Q: The target is a bacterial cupin type-2 domain-containing protein: MEIRRADSRPSSKGPDEYFTGSVRIDPLIEAPDPARVRASSVTFEPGARTAWHTHPLGQTLIVTAGRGWVQEWGGPKKEIGPGDVVWIPPGVKHWHGATSTTQMTHIAIQEAFEGKAVEWLEKVSDEEYDA

The starting nanobody, numbered sequentially, is: QVQLQESGGGLVQAGGSLRLSCAASGRTFSLGNMGWFRQAPGKEREFVATVIKIWGVPVYADFVKGRFTLSRDNAKNMVYLQMNSLKPEDTAVYYCGAARGLLSKGDVEKIDYWGQGTQVTVSS

Backbone model:
């Protein structure tokens, strides 16, 4: 059994290639084989968001603070808030981020398939974000 | 806190192949990124390939052009660089580098840990 204390975990900026705006990523778990779970706490500043992306085995988001958006390709943008749980099925193209006025934090949980937990796609434009 | 050890360098003729290995030990759970860098004589160290560990998607420098492939063995904390179609211009010391940060490409100044390097020499 291992306890990763809250004050001992690293914190990193989300790479500009995969995120728009200011994003902080706090890794929670990267389970060793044979487990495959990857989890992070992700904080988006107002207007910040992921690129469009998919997950080979899906993704669970758990909103812990603030308010944000989630949208699947071809669908409406949907607002999410604290306590909401979002399930994104395998292969579904989507994005998520904060609203334009409020920071948002969520836990993201996904599984690696053959070492890969995500397929990053194009950035979410300001037009798409504001739509 | 983290130690990196490269192996697999050597002398090879142009068009040949080498596979580099990097073993990571110590507090490897603190690493967000691992990758490969190189330094030719009289030049600055430059990015070759890197991977963000939680996502597992490698990114390559433009000069690689599909000739090199980065892979990992997560259970052994190993990162590999398969180098094919080697050119004399690829002659350099190759370094394993790792960072706590999530780096989509290797900024040399943001690397927290370096290996000792392994020499790759490509003869014409």
């Amino acid at each position: 059994m291992e306890i990763r204390r809250a004050d001992s975990r690293p914190s990193s900026k989300g790479p500009d290639e995969y995120f728009t705006g200011s994003v902080r990523i706090d890794p929670l778990i990267e389970a060793p084989d044979p487990a495959r779970v990857r989890a992070s706490s992700v904080t988006f500043e107002p207007g910040a968001r992921t690129a469009w992306h998919t997950h080979p085995l899906g993704q669970t988001l758990i909103v812990t603070a603030g308010r944000g958006w989630v949208q699947e390709w071809g669908g409406p943008k949907k607002e999410i808030g604290p306590g909401d749980v979002v399930w994104i099925p395998p292969g579904v193209k989507h994005w998520h981020g904060a609203t334009s006025t409020t920071q948002m934090t969520h836990i993201a949980i996904q599984e690696a398939f053959e070492g890969k937990a995500v397929e990053w796609l194009e950035k979410v434009s300001d037009e798409e974000y504001d739509a | 806190q983290v130690q990196l050890q490269e192996s697999g360098g050597g002398l090879v003729q142009a068009g040949g192949s080498l596979r580099l290995s990097c073993a990571a030990s110590g507090r490897t759970f603190s690493l967000g990124n691992m990758g490969w860098f190189r330094q030719a004589p009289g030049k600055e160290r430059e990015f070759v390939a890197t991977v963000i560990k939680i996502w597992g998607v490698p990114v390559y420098a433009d000069f690689v052009k599909g000739r090199f492939t980065l892979s990992r063995d997560n259970a052994k904390n190993m990162v590999y660089l398969q180098m094919n179609s080697l050119k004399p211009e690829d002659t350099a010391v190759y370094y394993c580098g790792a960072a706590r940060g999530l780096l989509s490409k290797g900024d040399v100044e943001k690397i927290d840990y370096w290996g000792q390097g392994t020499q790759v020499t490509v003869s014409s």

All structures and binding outcomes here are computed, not measured.

What does S30M/K53D/V57L do? The nanobody's S30 grazes the target's P10, K53 contacts its E30 and R38, and V57 its K116 and V118.

A: It underperforms badly in silico, with no reliable pose. An acid at 53 may be repelled by the target's E30.

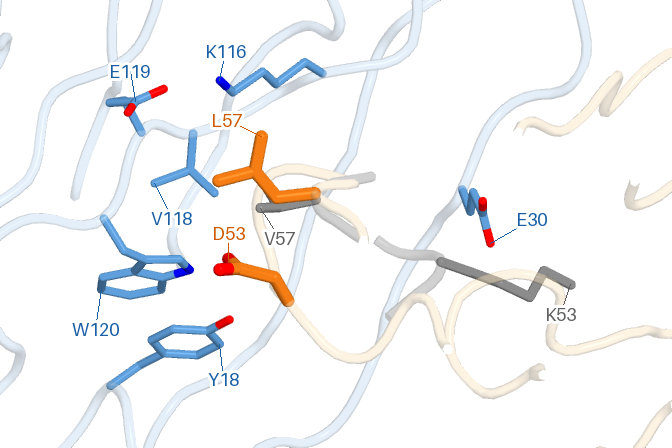
V57L and K53D overlaid on the earlier pose near E30, K116 and V118, with old side chains gray, new ones orange and target residues blue. Each close-up shows one of several predicted models, with close polar atoms joined by dashes; the text counts only contacts that most of the models share.

Q: And K53E/I54V/S104K? Besides K53's contacts, I54 makes a backbone hydrogen bond to the target's R38, and S104 touches its E17 and Y18.

A: This underperforms the incumbent heavily in silico and cannot be placed confidently. Again an acid faces the target's E30, though any of the edits could matter.

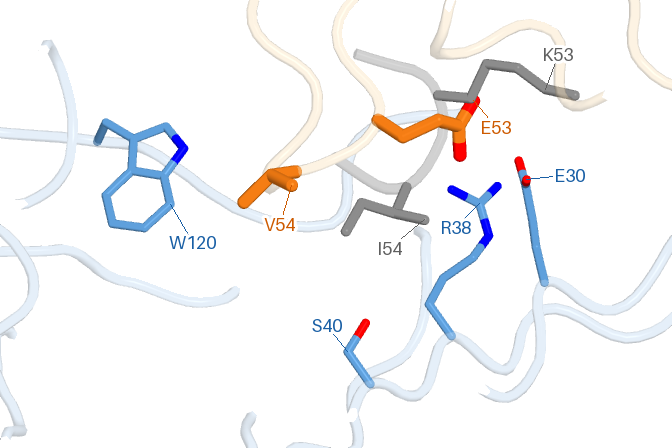
I54V and K53E overlaid on the earlier pose near E30 and R38.

Q: What about I54T/V57T, at the CDR2 positions meeting the target's R38, K116 and V118?

A: In silico it underperforms by far, without a dependable pose. Two polar replacements may remove too much hydrophobic surface.

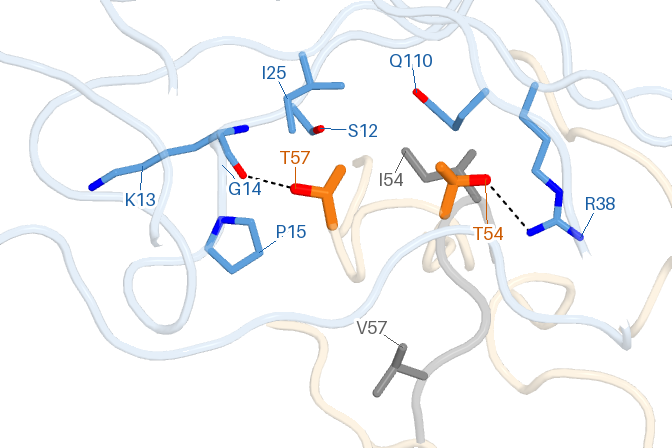
I54T and V57T, with the target's P15, I25 and R38.

Q: Next is I54L/W55S/L102D. I54 meets the target's R38, W55 packs against P15, Y18, F19, I25, V118 and W120, and L102 against P15 and I25.

A: It underperforms severely in silico. No convincing pose emerges, plausibly because serine and aspartate cannot fill that hydrophobic patch.

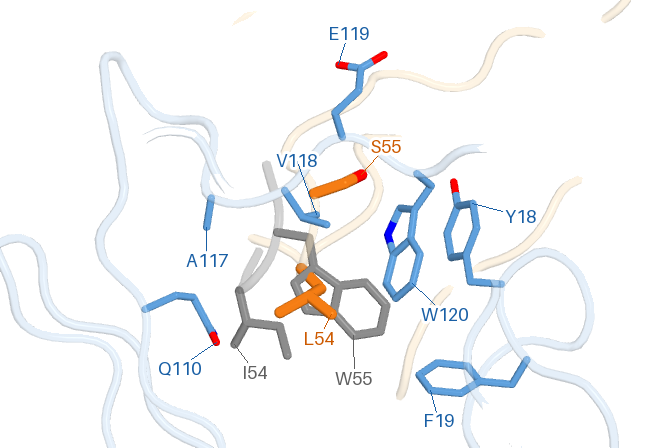
W55S and I54L overlaid on the earlier pose near F19, V118 and W120.

Q: How does F29W/G101D fare? F29 rests on the target's R4, and G101 brushes its S12.

A: It outperforms in silico and becomes the incumbent. W29 covers the target's R4, S8, R9 and P10, while D101 only skims S11 and S12. The broader ring may help, but neither edit is isolated.

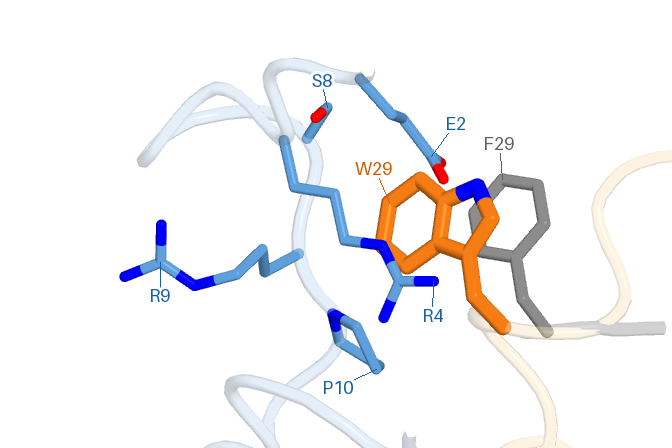
F29W beside the target's R4, S8, R9 and P10.

Q: And S30R/L102I/S104G? S30 grazes the target's P10, L102 sits on P15 and I25, and S104 contacts P15, E17 and Y18, hydrogen-bonding to E17.

A: This outperforms in silico and is carried forward. R30 hydrogen-bonds to the target's S8 backbone, and I102 adds packing and a backbone hydrogen bond at S12. These gains may outweigh the E17 bond that glycine gives up.

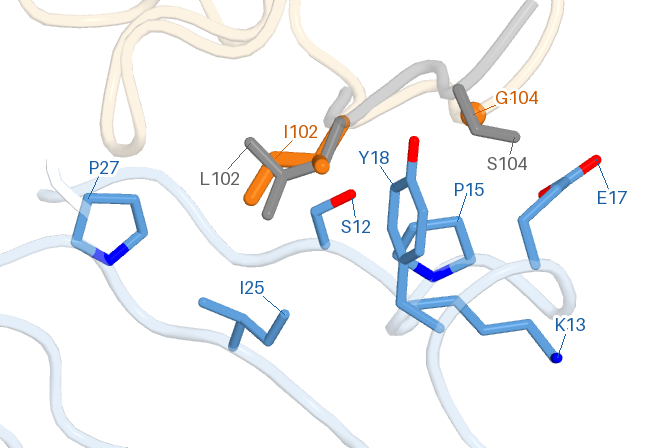
L102I and S104G near the target's S12, P15, E17 and I25.

Q: What of W29Y/W55I/K105H? W29 lies on the target's R4, S8 and P10, W55 fills the hydrophobic patch, and K105 forms a salt bridge with E17.

A: It underperforms sharply in silico, leaving the pose uncertain. Isoleucine probably covers too little of the patch, and mostly neutral histidine is a poor salt-bridge partner.

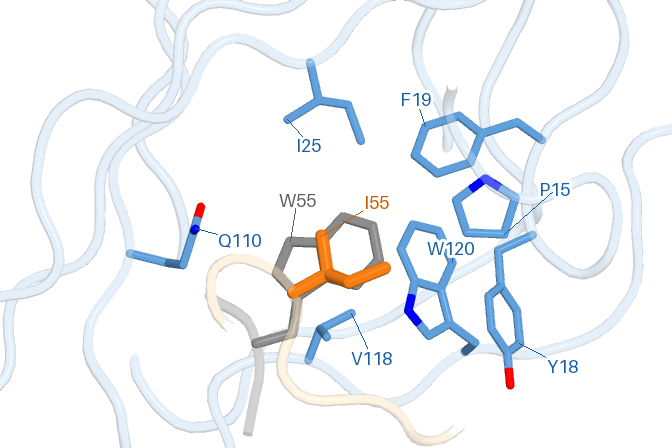
W55I among the target's P15, F19, I25 and W120.

Q: Then I54L/V57T/K105R? I54 now packs against the target's E30 and R38, V57 has only glancing contacts, and K105 pairs with E17.

A: It underperforms in silico. T57 reaches the target's W120, but L54 shifts to S40 and R105 loses the salt bridge. W29 and W55 also shed contacts, suggesting a less snug fit.

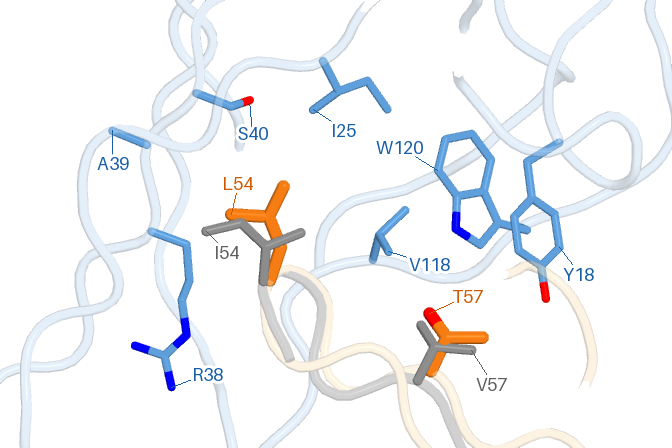
I54L and V57T near the target's R38, S40 and W120.

Q: How about W55Y/V57P/G104L? W55 occupies the patch and bonds to the target's A117 backbone, while V57 and G104 lightly touch Y18 and its surroundings.

A: In silico this underperforms greatly, with no trustworthy pose. Tyrosine may not substitute for the larger indole, and proline could distort CDR2.

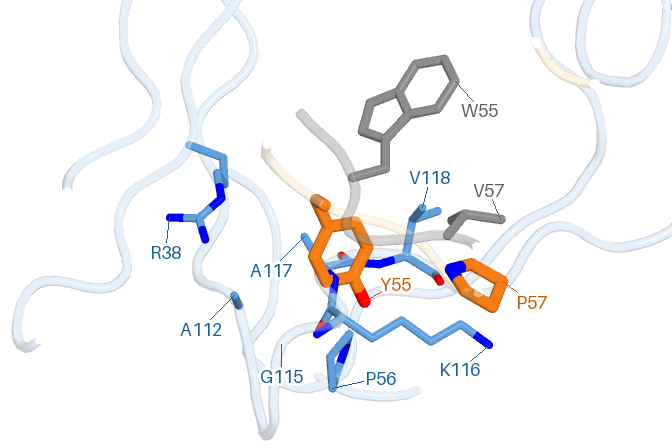
W55Y and V57P overlaid on the earlier pose near K116, A117 and V118.

Q: And W29Y/V57T/P58T? W29 covers the target's R4, S8 and P10, V57 skims Y18 and W120, and P58 has no lasting contact.

A: It outperforms in silico and takes over as incumbent. Y29 keeps only the target's R4, T58 brushes K116, and T57 packs against Y18 and W120, hydrogen-bonding to the latter. That bond may help, but V57T also appeared in two losing trials, so context seems to matter.

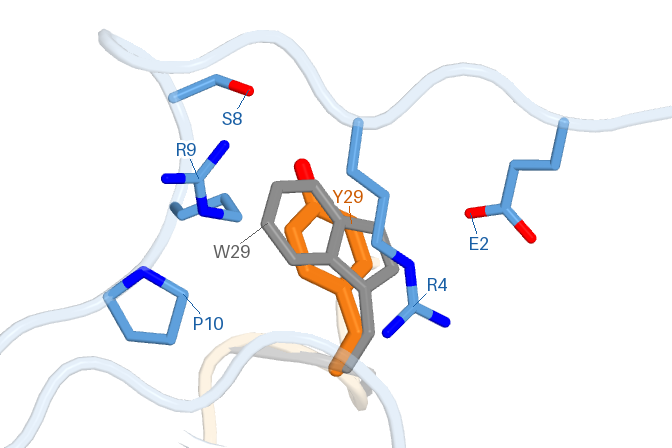
W29Y beside the target's R4, S8 and P10.

Q: What does K53D/G56Y/G104S do? K53 now forms a salt bridge with the target's E30, G56 grazes G115 and K116, and G104 grazes P15, E17 and Y18.

A: It underperforms by a wide margin in silico. D53 and Y56 both engage the target's R38, while S104 merely brushes P15. However, D53 sits near E30, and the nanobody's R72 loses its own bridge to E30, so charge mismatch is a likely cost.

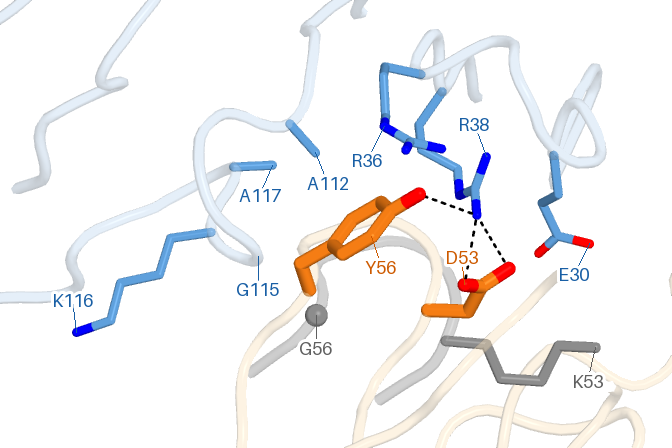
G56Y and K53D near the target's E30, R38 and K116.

Q: And D101G/G104S/D107E? D101 skims the target's S12, G104 skims E17 and its neighbors, and D107 makes no consistent contact.

A: The variant underperforms in silico. S104 regains the hydrogen bond to the target's E17, and the other two change little. The nanobody's I52, I54 and T57 each lose a contact, so CDR2 may sit less well.

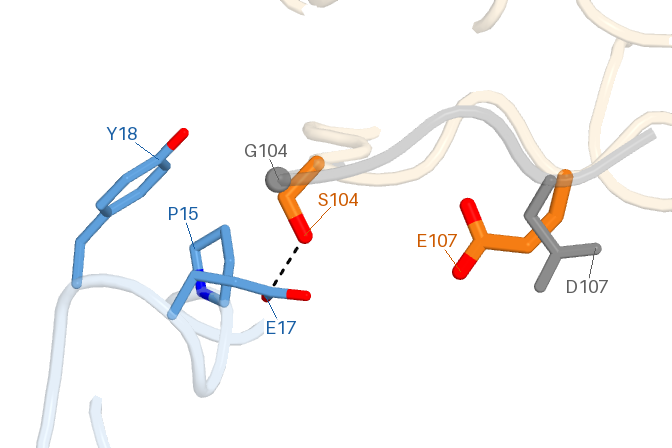
G104S and D107E, with the target's P15, E17 and Y18.

Q: Next, I54V/G56V/I102H? I54 rests on the target's E30 and R38, G56 lies near G115, and I102 packs against S12, P15 and I25.

A: It underperforms drastically in silico and finds no settled pose. Valine may strain the loop at 56, and polar histidine may suit the target's P15 and I25 poorly.

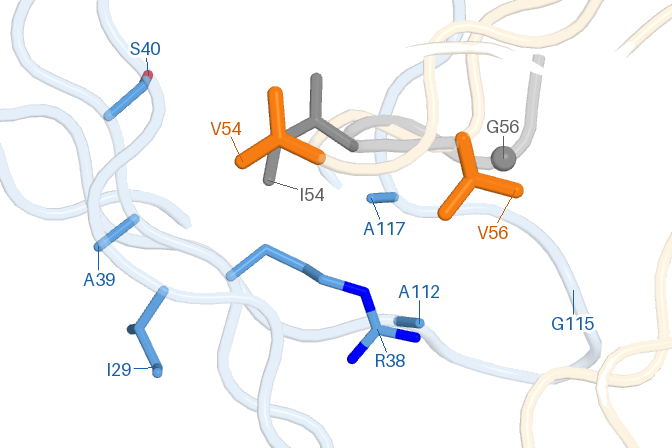
I54V and G56V near the target's R38, S40 and G115.

Q: What about I54P/V59L/G104L? I54 contacts the target's E30 and R38, while V59 and G104 both brush Y18.

A: In silico it underperforms heavily, with no credible placement. Proline could bend the backbone next to W55, or leucine could crowd position 104.

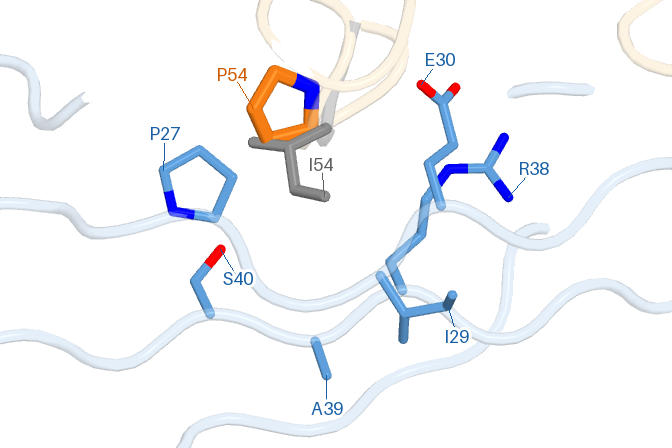
I54P near the target's E30, R38 and S40.

Q: And W55L/I102Y/G104I? W55 and I102 share the target's P15 and I25, and G104 lies close by.

A: This underperforms severely in silico, and its pose is unresolved. Shrinking one side chain and enlarging two probably spoils the fit to the patch.

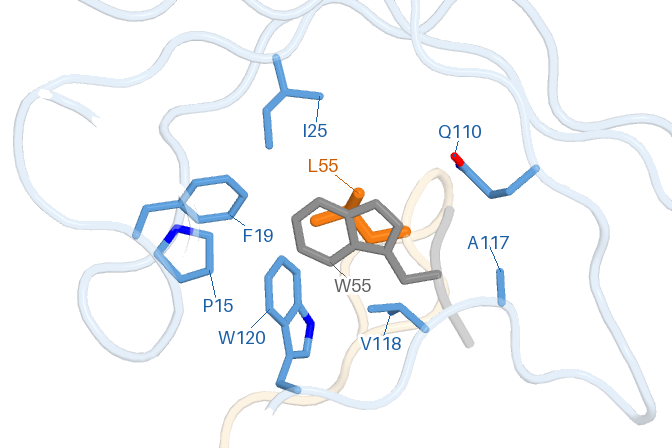
W55L among the target's P15, F19, I25 and W120.

Q: How does Y29F/I54P/I102L do? Y29 packs against the target's R4, I54 against E30 and R38, and I102 against S12, P15 and I25.

A: It underperforms greatly in silico. F29 and P54 make only faint contact, and L102 still packs but lacks the bond to the target's S12. T57 loses its bond to W120, perhaps because proline reshapes CDR2.

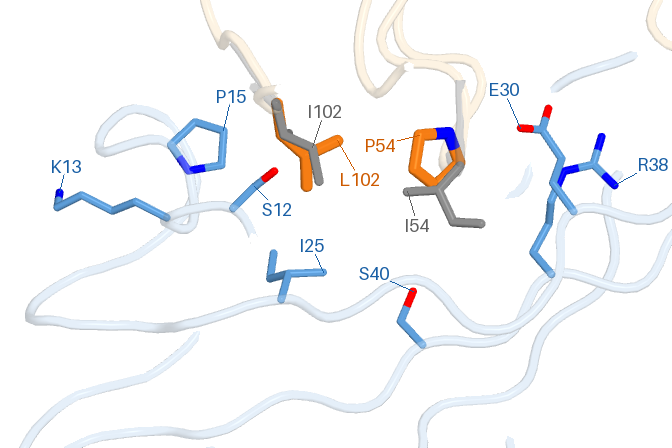
I102L and I54P near the target's S12, I25, E30 and R38.

Q: What about Y29F/D101G/G104S? Y29 sits on the target's R4, while D101 and G104 skim S12 and E17, respectively.

A: It underperforms in silico. F29 keeps the target's R4, G101 still grazes S12, and S104 bonds to E17. The nanobody's K105 stops packing against E17 and I54 against E30, which may offset that bond.

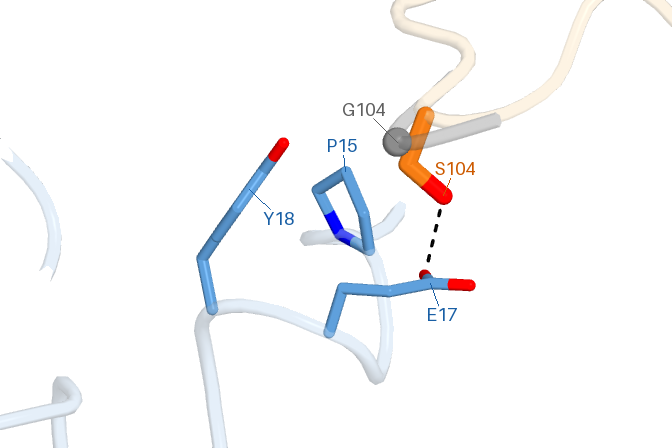
G104S beside the target's P15, E17 and Y18.

Q: And R30S/D101G/G104S? R30 hydrogen-bonds to the target's S8 backbone, and the other two lightly touch S12 and E17.

A: In silico it underperforms the incumbent. S30 loses the bond to the target's S8, and although S104 bonds to E17, K105 no longer packs there. All three trials reverting both 101 and 104 lose, which implicates the pair without separating them.

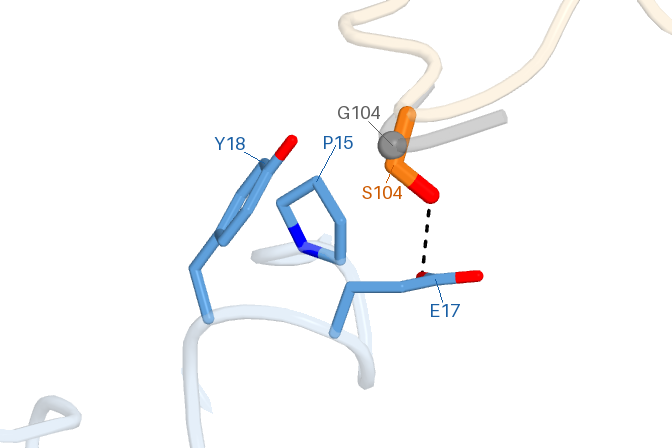
G104S with the target's P15, E17 and Y18.

Q: Which design is best overall?

A: The one carrying F29Y/S30R/V57T/P58T/G101D/L102I/S104G far outperforms the start in silico, with a confidently predicted interface: QVQLQESGGGLVQAGGSLRLSCAASGRTYRLGNMGWFRQAPGKEREFVATVIKIWGTTVYADFVKGRFTLSRDNAKNMVYLQMNSLKPEDTAVYYCGAARDILGKGDVEKIDYWGQGTQVTVSS

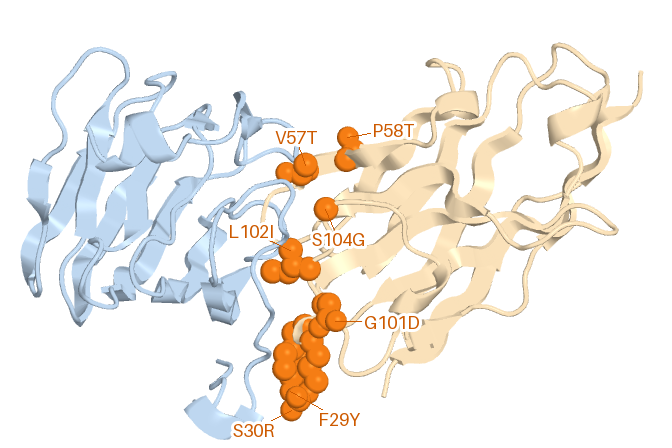
The final complex, with the target pale blue, the nanobody pale orange and the changed side chains as orange spheres.

Q: What does this target want from a binder?

A: The predictions favor tryptophan at the nanobody's 55, against the target's P15, F19, I25, V118 and W120, with isoleucine at 102 sharing that patch and bonding to S12. They favor positive K53 and R72 facing the target's E30, isoleucine at 54 against E30 and R38, and threonine at 57 bonding to W120. At the edges, they favor an aromatic ring at 29 on the target's R4, arginine at 30 reaching S8 and lysine at 105 beside E17, with D101 and G104 kept together.

They disfavor acids at 53, smaller residues at 55, proline at 54 and bulk at 56 or 104. Since every trial combines edits, each preference is an inference.